# Editing a minibinder against arsenate reductase ArsC

The target is ArsC from Tissierella sp. Yu-01, an enzyme of the kind that reduces arsenate to arsenite.

Target sequence: MKKKVAFICVHNSCRSQMAEGWAKKLGSEVLEVYSAGTENYHEVKPLAVQVMEESGVDMRGHYPKLLSDIPEEVDILITMGCNVVCPFIPNSHSEDWGLDDPSGGPIEGYRITRDLIKEKVEALIRRVENNEL

The binding site runs from a short strand (S94 to D96), through a long loop (W97 to P106), to one face of a helix (E108 to K120). The 84-residue minibinder meets it with two helices, the first mainly along the loop and the second across the strand and the target's helix.

Starting binder: QQEEEEEDEKEERLRAFQKMYERRMARLEAKQERLEQMKEEAEYVEDEEEAAKLEKEIRELEENIADSQRTLEKIQEIIEKLAQ

Co-folded model of the target and the binder:
């Protein structure tokens, strides 16, 4: 039975979208993947799409969502780095990854973030596969 | 004119990376200060549930700090290459 995971950041336009992309590509057999933001934003950041596509992750169909657009409860809640207060929805396990936001900086910052997120998603998938979550 | 434009773009990129480094370094320093405060607070927490929660937050912040340090090293390498 797949675990529901939600990746949350403020706008759901960069970090949580990268995490959704990696988790869908690498963990679709064990994860049901969602992402959302706490504030409205109109698009996934173009540089985030670009760097994910460089790694072979198709971001077509990805769009910023709000917490009201995803399940009210998930198994795993991952916050990407909260500026003020980490959002909460009912869950069985939560983590804060505390990632810096690459937005507003050069594309290489997005690549660094992309690769760090891949590592963390890969570790999450292994923990799920090993029944550690 | 083309060489001059390429040098201007290189300087602009270098400034962008230096600004990114400075912002992330400032956040890292704030995280390290917060970690120190949380560890000090943990010495006085008596409630078992509060102690467990704080201990989890400390572990998460320690991991976050380690991640930030690695990304700063990568950014510094890029800055060094651009400055050559």
């Amino acid at each position: 039975m797949k675990k529901k995971v939600a990746f949350i950041c403020v706008h759901n336009s960069c970090r949580s979208q990268m995490a959704e992309g990696w988790a869908k590509k690498l963990g679709s057999e064990v994860l049901e993947v969602y992402s959302a933001g706490t504030e409205n934003y109109h698009e996934v950041k173009p540089l985030a799409v670009q760097v994910m596509e460089e790694s072979g992750v198709d971001m077509r169909g990805h769009y910023p969502k709000l917490l009201s657009d995803i399940p009210e409860e998930v198994d795993i809640l991952i916050t990407m780095g909260c500026n003020v207060v980490c959002p909460f929805i009912p869950n069985s396990h939560s983590e804060d990854w505390g990632l810096d936001d690459p937005s507003g900086g050069p594309i290489e910052g997005y690549r660094i973030t992309r690769d760090l997120i891949k590592e963390k998603v890969e570790a999450l998938i292994r923990r799920v596969e090993n029944n550690e979550l | 004119q083309q060489e001059e434009e390429e040098e201007d773009e290189k300087e602009e990129r270098l400034r962008a990376f230096q600004k990114m480094y400075e912002r992330r370094m400032a956040r890292l320093e704030a995280k390290q200060e917060r970690l120190e405060q949380m560890k000090e607070e943990a010495e006085y927490v008596e409630d078992e549930e509060e102690a467990a929660k704080l201990e989890k937050e400390i572990r998460e912040l320690e991991e976050n700090i380690a991640d930030s340090q690695r990304t700063l090293e990568k950014i510094q390498e890029i800055i060094e290459k651009l400055a050559q």

All structures and binding changes here are computed predictions, not experimental observations. Each round edits the reference, meaning the best design so far.

## Round 1: D67A

Is this binder improved by D67A? It appears not; predicted binding worsens sharply.

In the reference, D67 on the binder's second helix rests against target L116 and forms a salt bridge with K120. Alanine has no charge and little reach, and the variant cannot be placed reliably on the target. The aspartate probably helps anchor this helix, so it stays.

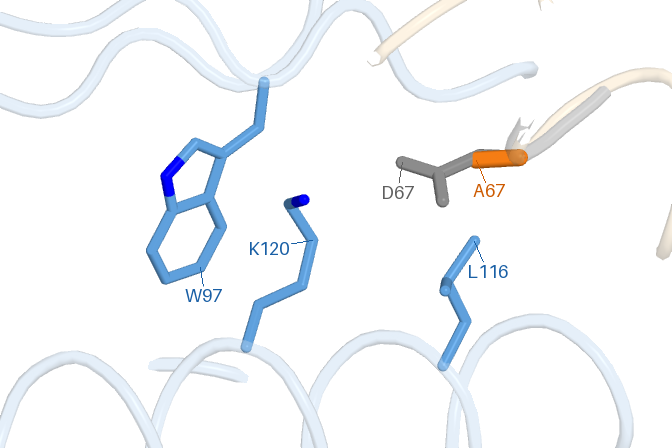
D67A laid onto the reference pose near target W97, L116 and K120, with the old side chain gray, the new one orange and target residues blue. Here and below, any dashes link polar atoms that lie close in one sampled model; the text goes by what most predictions agree on, which may be fewer bonds.

## Round 2: F17W and D67L

Would F17W with D67L disrupt binding to the target? Yes, the prediction is severe disruption.

F17, on the binder's first helix, lies against target P106 and E108, and tryptophan would need more room there. Leucine at 67 could suit target L116 but cannot pair with K120. No dependable bound structure emerges, and neither edit is kept. Losing the aspartate again may be explanation enough.

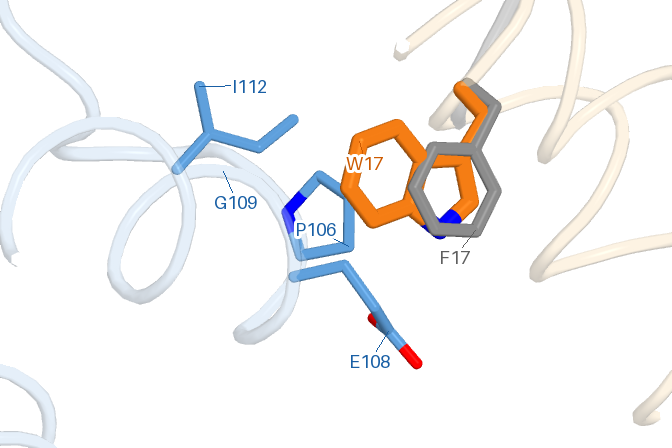
F17W laid onto the reference pose beside target P106, E108, G109 and I112.

## Round 3: K31R and N64D

Is the K31R and N64D variant going to bind the target worse? Yes, it is predicted to be far worse.

Both binder positions meet target G98: K31 hydrogen-bonds to its backbone from the first helix, and N64 sits against it from the second. The variant has no trustworthy placement and is dropped. An aspartate near target D96 and D100 may be repelled, though the two edits cannot be separated.

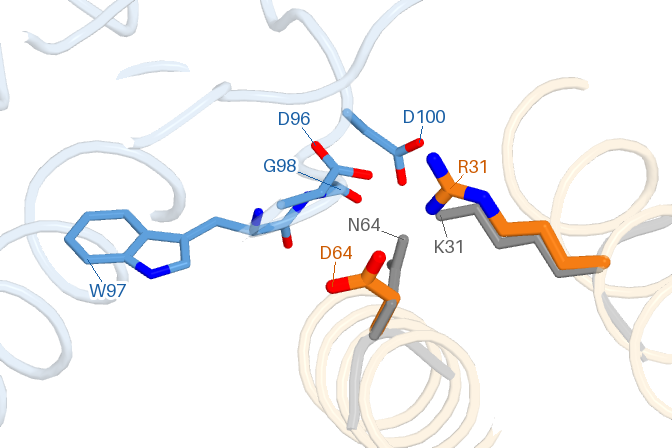
K31R and N64D laid onto the reference pose near target D96, W97, G98 and D100.

## Round 4: M20L

Does M20L improve binding, or is it a liability? It's a predicted liability, so methionine stays.

Binder M20 covers target P106 and G109, where the loop runs into the helix. Leucine only grazes them. Glycine has no side chain to meet the binder halfway, so the shorter, branched leucine probably leaves a gap.

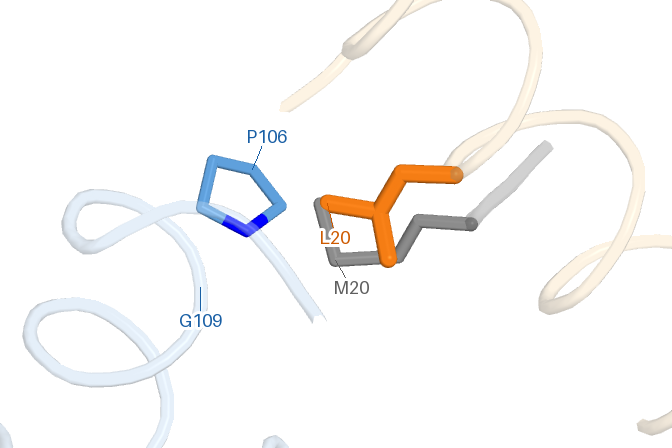
M20L beside target P106 and G109.

## Round 5: A16K

Consider A16K. Does it raise, lower, or preserve binding to the target? It roughly preserves predicted binding.

A16, on the binder's first helix, just brushes target P106, and lysine does the same. The position seems peripheral enough for a long, charged side chain to escape into solvent. The reference is unchanged.

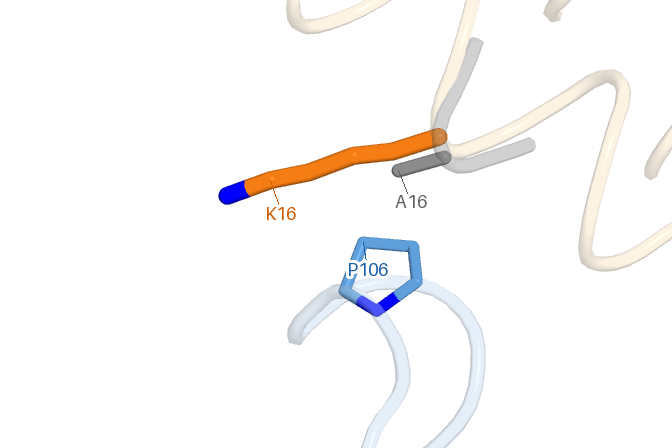
A16K near target P106.

## Round 6: A16L and N64Y

Is this binder improved by A16L with N64Y? It appears not; computed binding falls steeply.

Leucine at 16 makes fuller contact with target P106, and tyrosine at 64 still lies against G98. Elsewhere, however, binder M20 leaves P106, K31 loses its hydrogen bond to G98, and E63 loses its salt bridge with K120. The added bulk may shift the whole binder, and the pair is discarded.

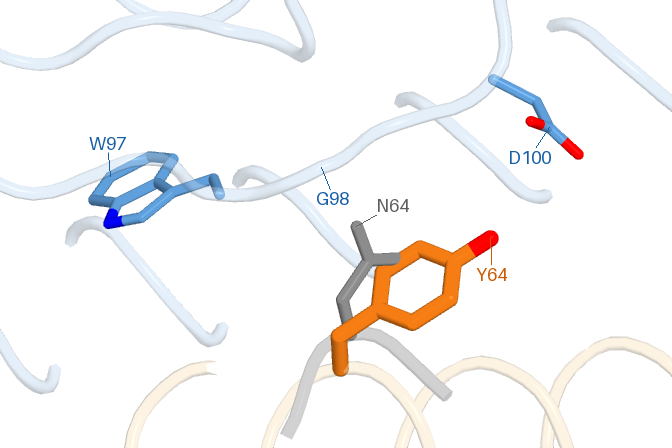
N64Y among target W97, G98 and D100.

## Round 7: E60Y and N64Y

Would E60Y with N64Y disrupt binding to the target? Yes, modelled binding is badly disrupted.

Binder E60 skims the target strand at S94, E95 and D96, one helical turn from N64. With tyrosine at both positions, the bound arrangement becomes too uncertain to read. Two large rings may not fit so near the target's backbone, and neither is carried forward.

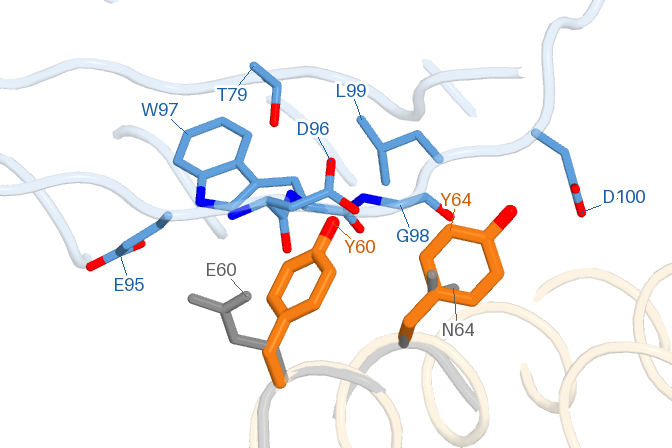
N64Y and E60Y laid onto the reference pose near target T79 and the stretch from E95 to D100.

## Round 8: K31R and N64Y

Is the K31R and N64Y variant going to bind the target worse? Yes, much worse in the prediction.

Arginine at 31 gives up the G98 backbone for a hydrogen bond to target N83. Y64 stays against G98 and hydrogen-bonds to D100. Binder R24 gains a salt bridge with D100, while K74 loses touch with I112. The new contacts do not explain such a drop, but every variant carrying N64Y has fared poorly. The reference stands.

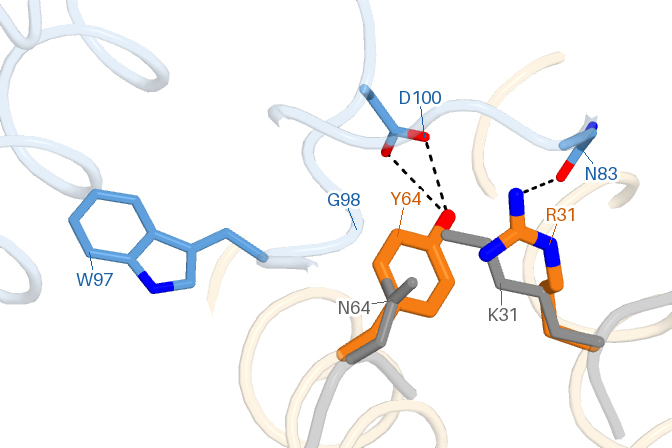
N64Y and K31R near target N83, W97, G98 and D100.

## Round 9: M20Y and E60D

Does M20Y with E60D improve binding, or is it a liability? It improves predicted binding, and this variant becomes the reference.

Tyrosine keeps methionine's contacts with target P106 and G109 and extends to G105. A flat ring plausibly suits this proline and glycine surface, covering what leucine could not. Aspartate at 60 turns a glancing contact with the strand into a hydrogen bond to the D96 backbone.

Binder R23 also gains hydrogen bonds to the backbone of D101 and S103, and R24 forms a salt bridge with D100, although I78 comes away from E108. The credit belongs to the two edits together.

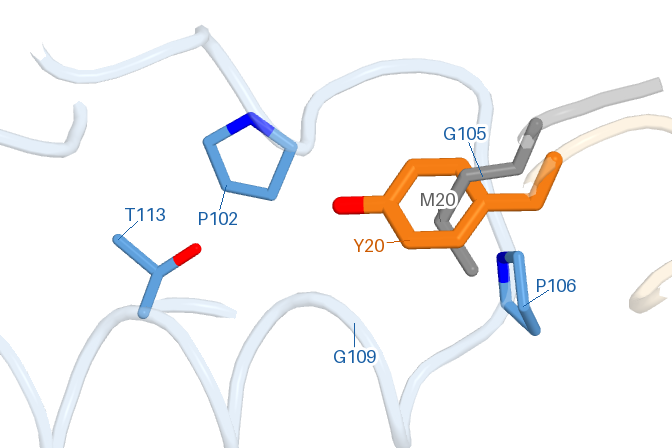
M20Y among target P102, G105, P106, G109 and T113.

## Round 10: A16L and E63H

Consider A16L with E63H. Does the pair raise, lower, or preserve binding? It leaves predicted binding about the same, and is not adopted.

L16 only brushes target P106, as alanine does. Histidine at 63 loses the K120 salt bridge and finds no lasting partner, while binder I78 regains E108. That bridge looks dispensable here. The tolerance of A16L also points toward N64Y as the trouble in round 6.

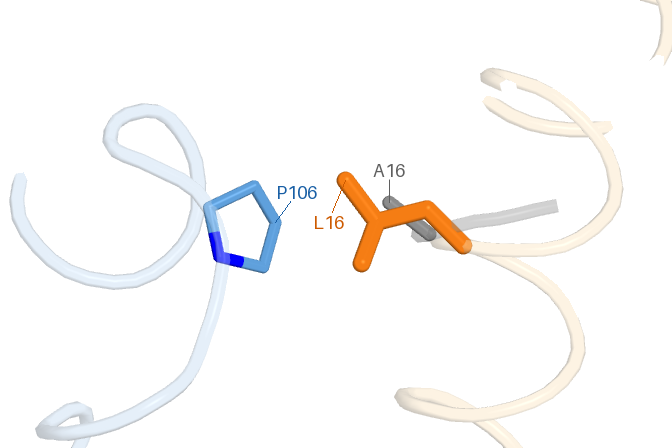
A16L near target P106.

## Round 11: R24K

Is this binder improved by R24K? It appears not; predicted binding worsens.

Binder R24 lies against target D100 and forms a salt bridge with it. Lysine does both too, so the contacts do not explain the loss. Positive charge alone seems insufficient to reproduce arginine's fit, and R24 stays.

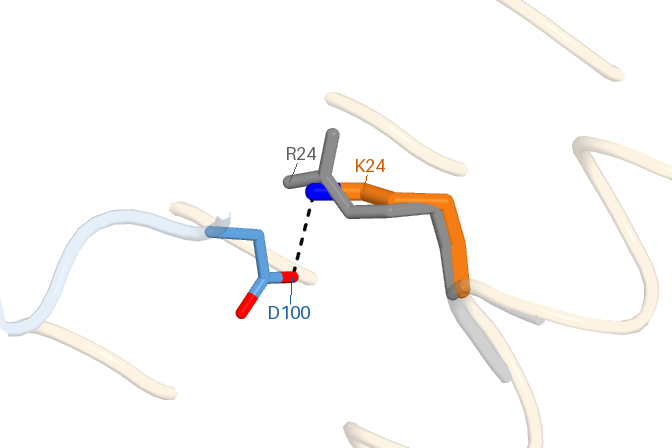
R24K beside target D100.

## Round 12: F17W and R24Q

Would F17W with R24Q disrupt binding to the target? Yes, the computed loss is large.

Tryptophan again enlarges the ring facing target P106 and E108, while neutral glutamine cannot form R24's salt bridge with D100. The variant finds no convincing position on the target and is set aside. Both tryptophan variants end this way, but each carries another edit, so crowding at 17 remains only a suspicion.

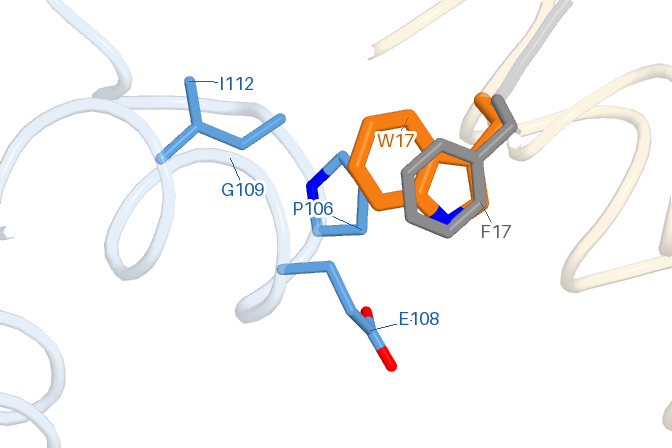
F17W beside target P106, E108, G109 and I112.

## Round 13: N64K

Is the N64K variant going to bind the target worse? Yes, far worse by prediction.

In the current reference, N64 nestles against target W97 and G98 and hydrogen-bonds to the G98 backbone. Lysine still touches G98 and reaches D96 for a salt bridge, but loses W97 and that hydrogen bond. The binder's first helix suffers too: Y20 parts from G105, R23 from S103, and K31 from G98.

This edit isolates position 64. With the aspartate and tyrosine results, it suggests that the spot needs a compact, neutral amide able to bond with the backbone. Asparagine stays.

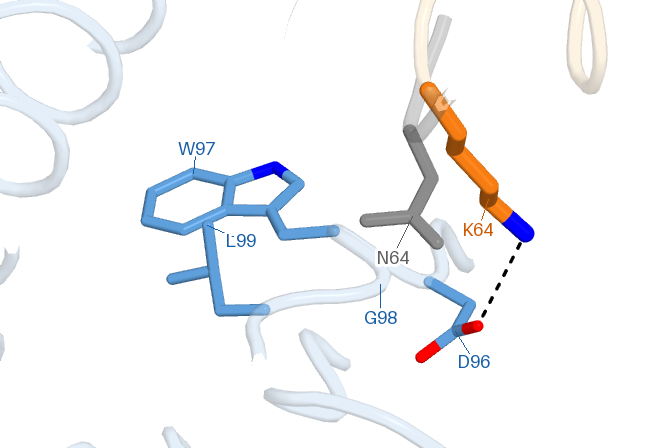
N64K among target D96, W97, G98 and L99.

## Round 14: R27S and T71V

Does R27S with T71V improve binding, or is it a liability? It improves modelled binding, giving a new reference.

On the binder's first helix, R27 lies against target D100 in a salt bridge, which serine replaces with a hydrogen bond. With R24 already there, another arginine may be unnecessary. On the second helix, valine keeps threonine's contact with target I112 but swaps a hydroxyl for a methyl, probably a better match for that greasy side chain. Either edit, or both, could supply the gain.

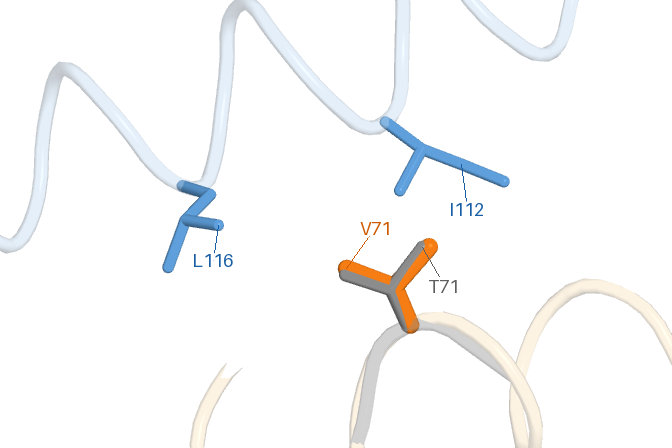
T71V beside target I112 and L116.

## Round 15: F17L

Consider F17L. Does it raise, lower, or preserve binding to the target? It raises predicted binding, and the reference takes the edit.

Leucine keeps phenylalanine's contacts with target P106 and E108. Binder I78 now reaches I112, while Y20 slips off G105. A smaller side chain may let the helices settle more comfortably, which would also fit the poor showing of the tryptophan variants.

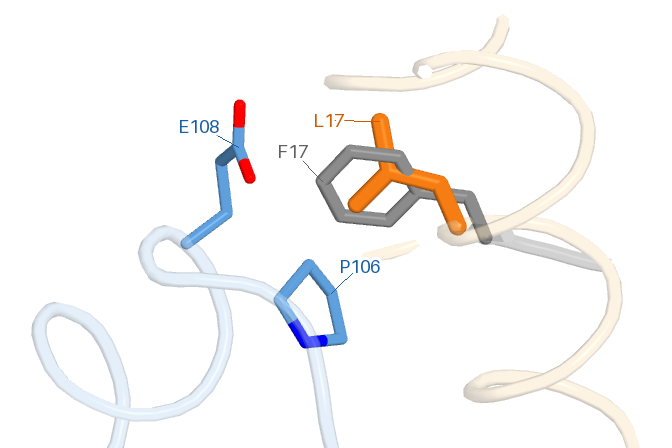
F17L beside target P106 and E108.

## Round 16: R24M and K56R

Is this binder improved by R24M with K56R? It appears not; predicted binding hardly changes, and the reference stays.

Methionine still lies against target D100, without the salt bridge. On the binder's second helix, K56 hydrogen-bonds to target S94, including its backbone, whereas arginine holds no steady contact. The contacts do not explain why these losses cost so little. Since lysine at 24 fared worse in an earlier reference, fit may matter more than charge there.

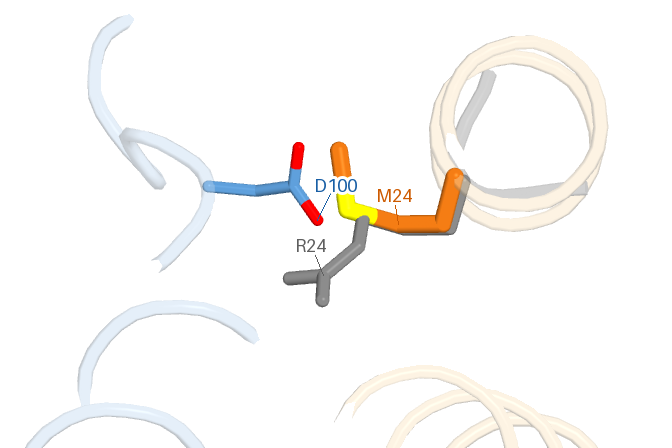
R24M beside target D100.

## What this target wants

The best design is the round 15 variant, carrying F17L, M20Y, R27S, E60D and T71V. It is predicted to bind far better than the start, with a confidently modelled interface.

Final binder: QQEEEEEDEKEERLRALQKYYERRMASLEAKQERLEQMKEEAEYVEDEEEAAKLEKEIRDLEENIADSQRVLEKIQEIIEKLAQ

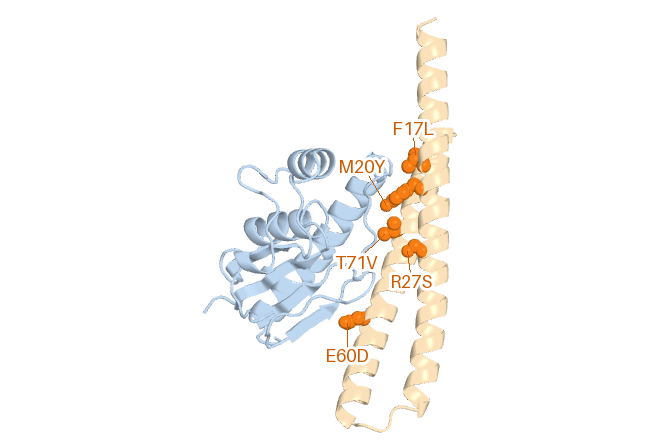
The final complex, with the target pale blue, the binder pale orange and the side chains that differ from the start as orange spheres.

Around target P106, the predictions favor a medium-sized hydrophobic residue at binder position 17 and a broad one at 20: leucine and tyrosine, respectively. On the target's helix, they favor nonpolar V71 and I78 against I112, with D67 touching L116 and pairing with K120.

Along the strand and loop, the favored design relies on hydrogen bonds to the target's backbone, from binder N64 to W97 and G98, K31 to G98, D60 to D96, and R23 to D101 and S103. Binder R24, S27 and K31 surround target D100. Position 16 appears tolerant, and the contacts of E63 and K56 look less essential. Y20, S27, D60 and V71 arrived in pairs, so their individual worth is uncertain.

The predictions argue against replacing N64, removing the aspartate at 67, or using leucine at 20 or lysine at 24, and more tentatively against tryptophan at 17. Overall, they favor side chains that fit closely against this loop over those that simply add bulk or another salt bridge.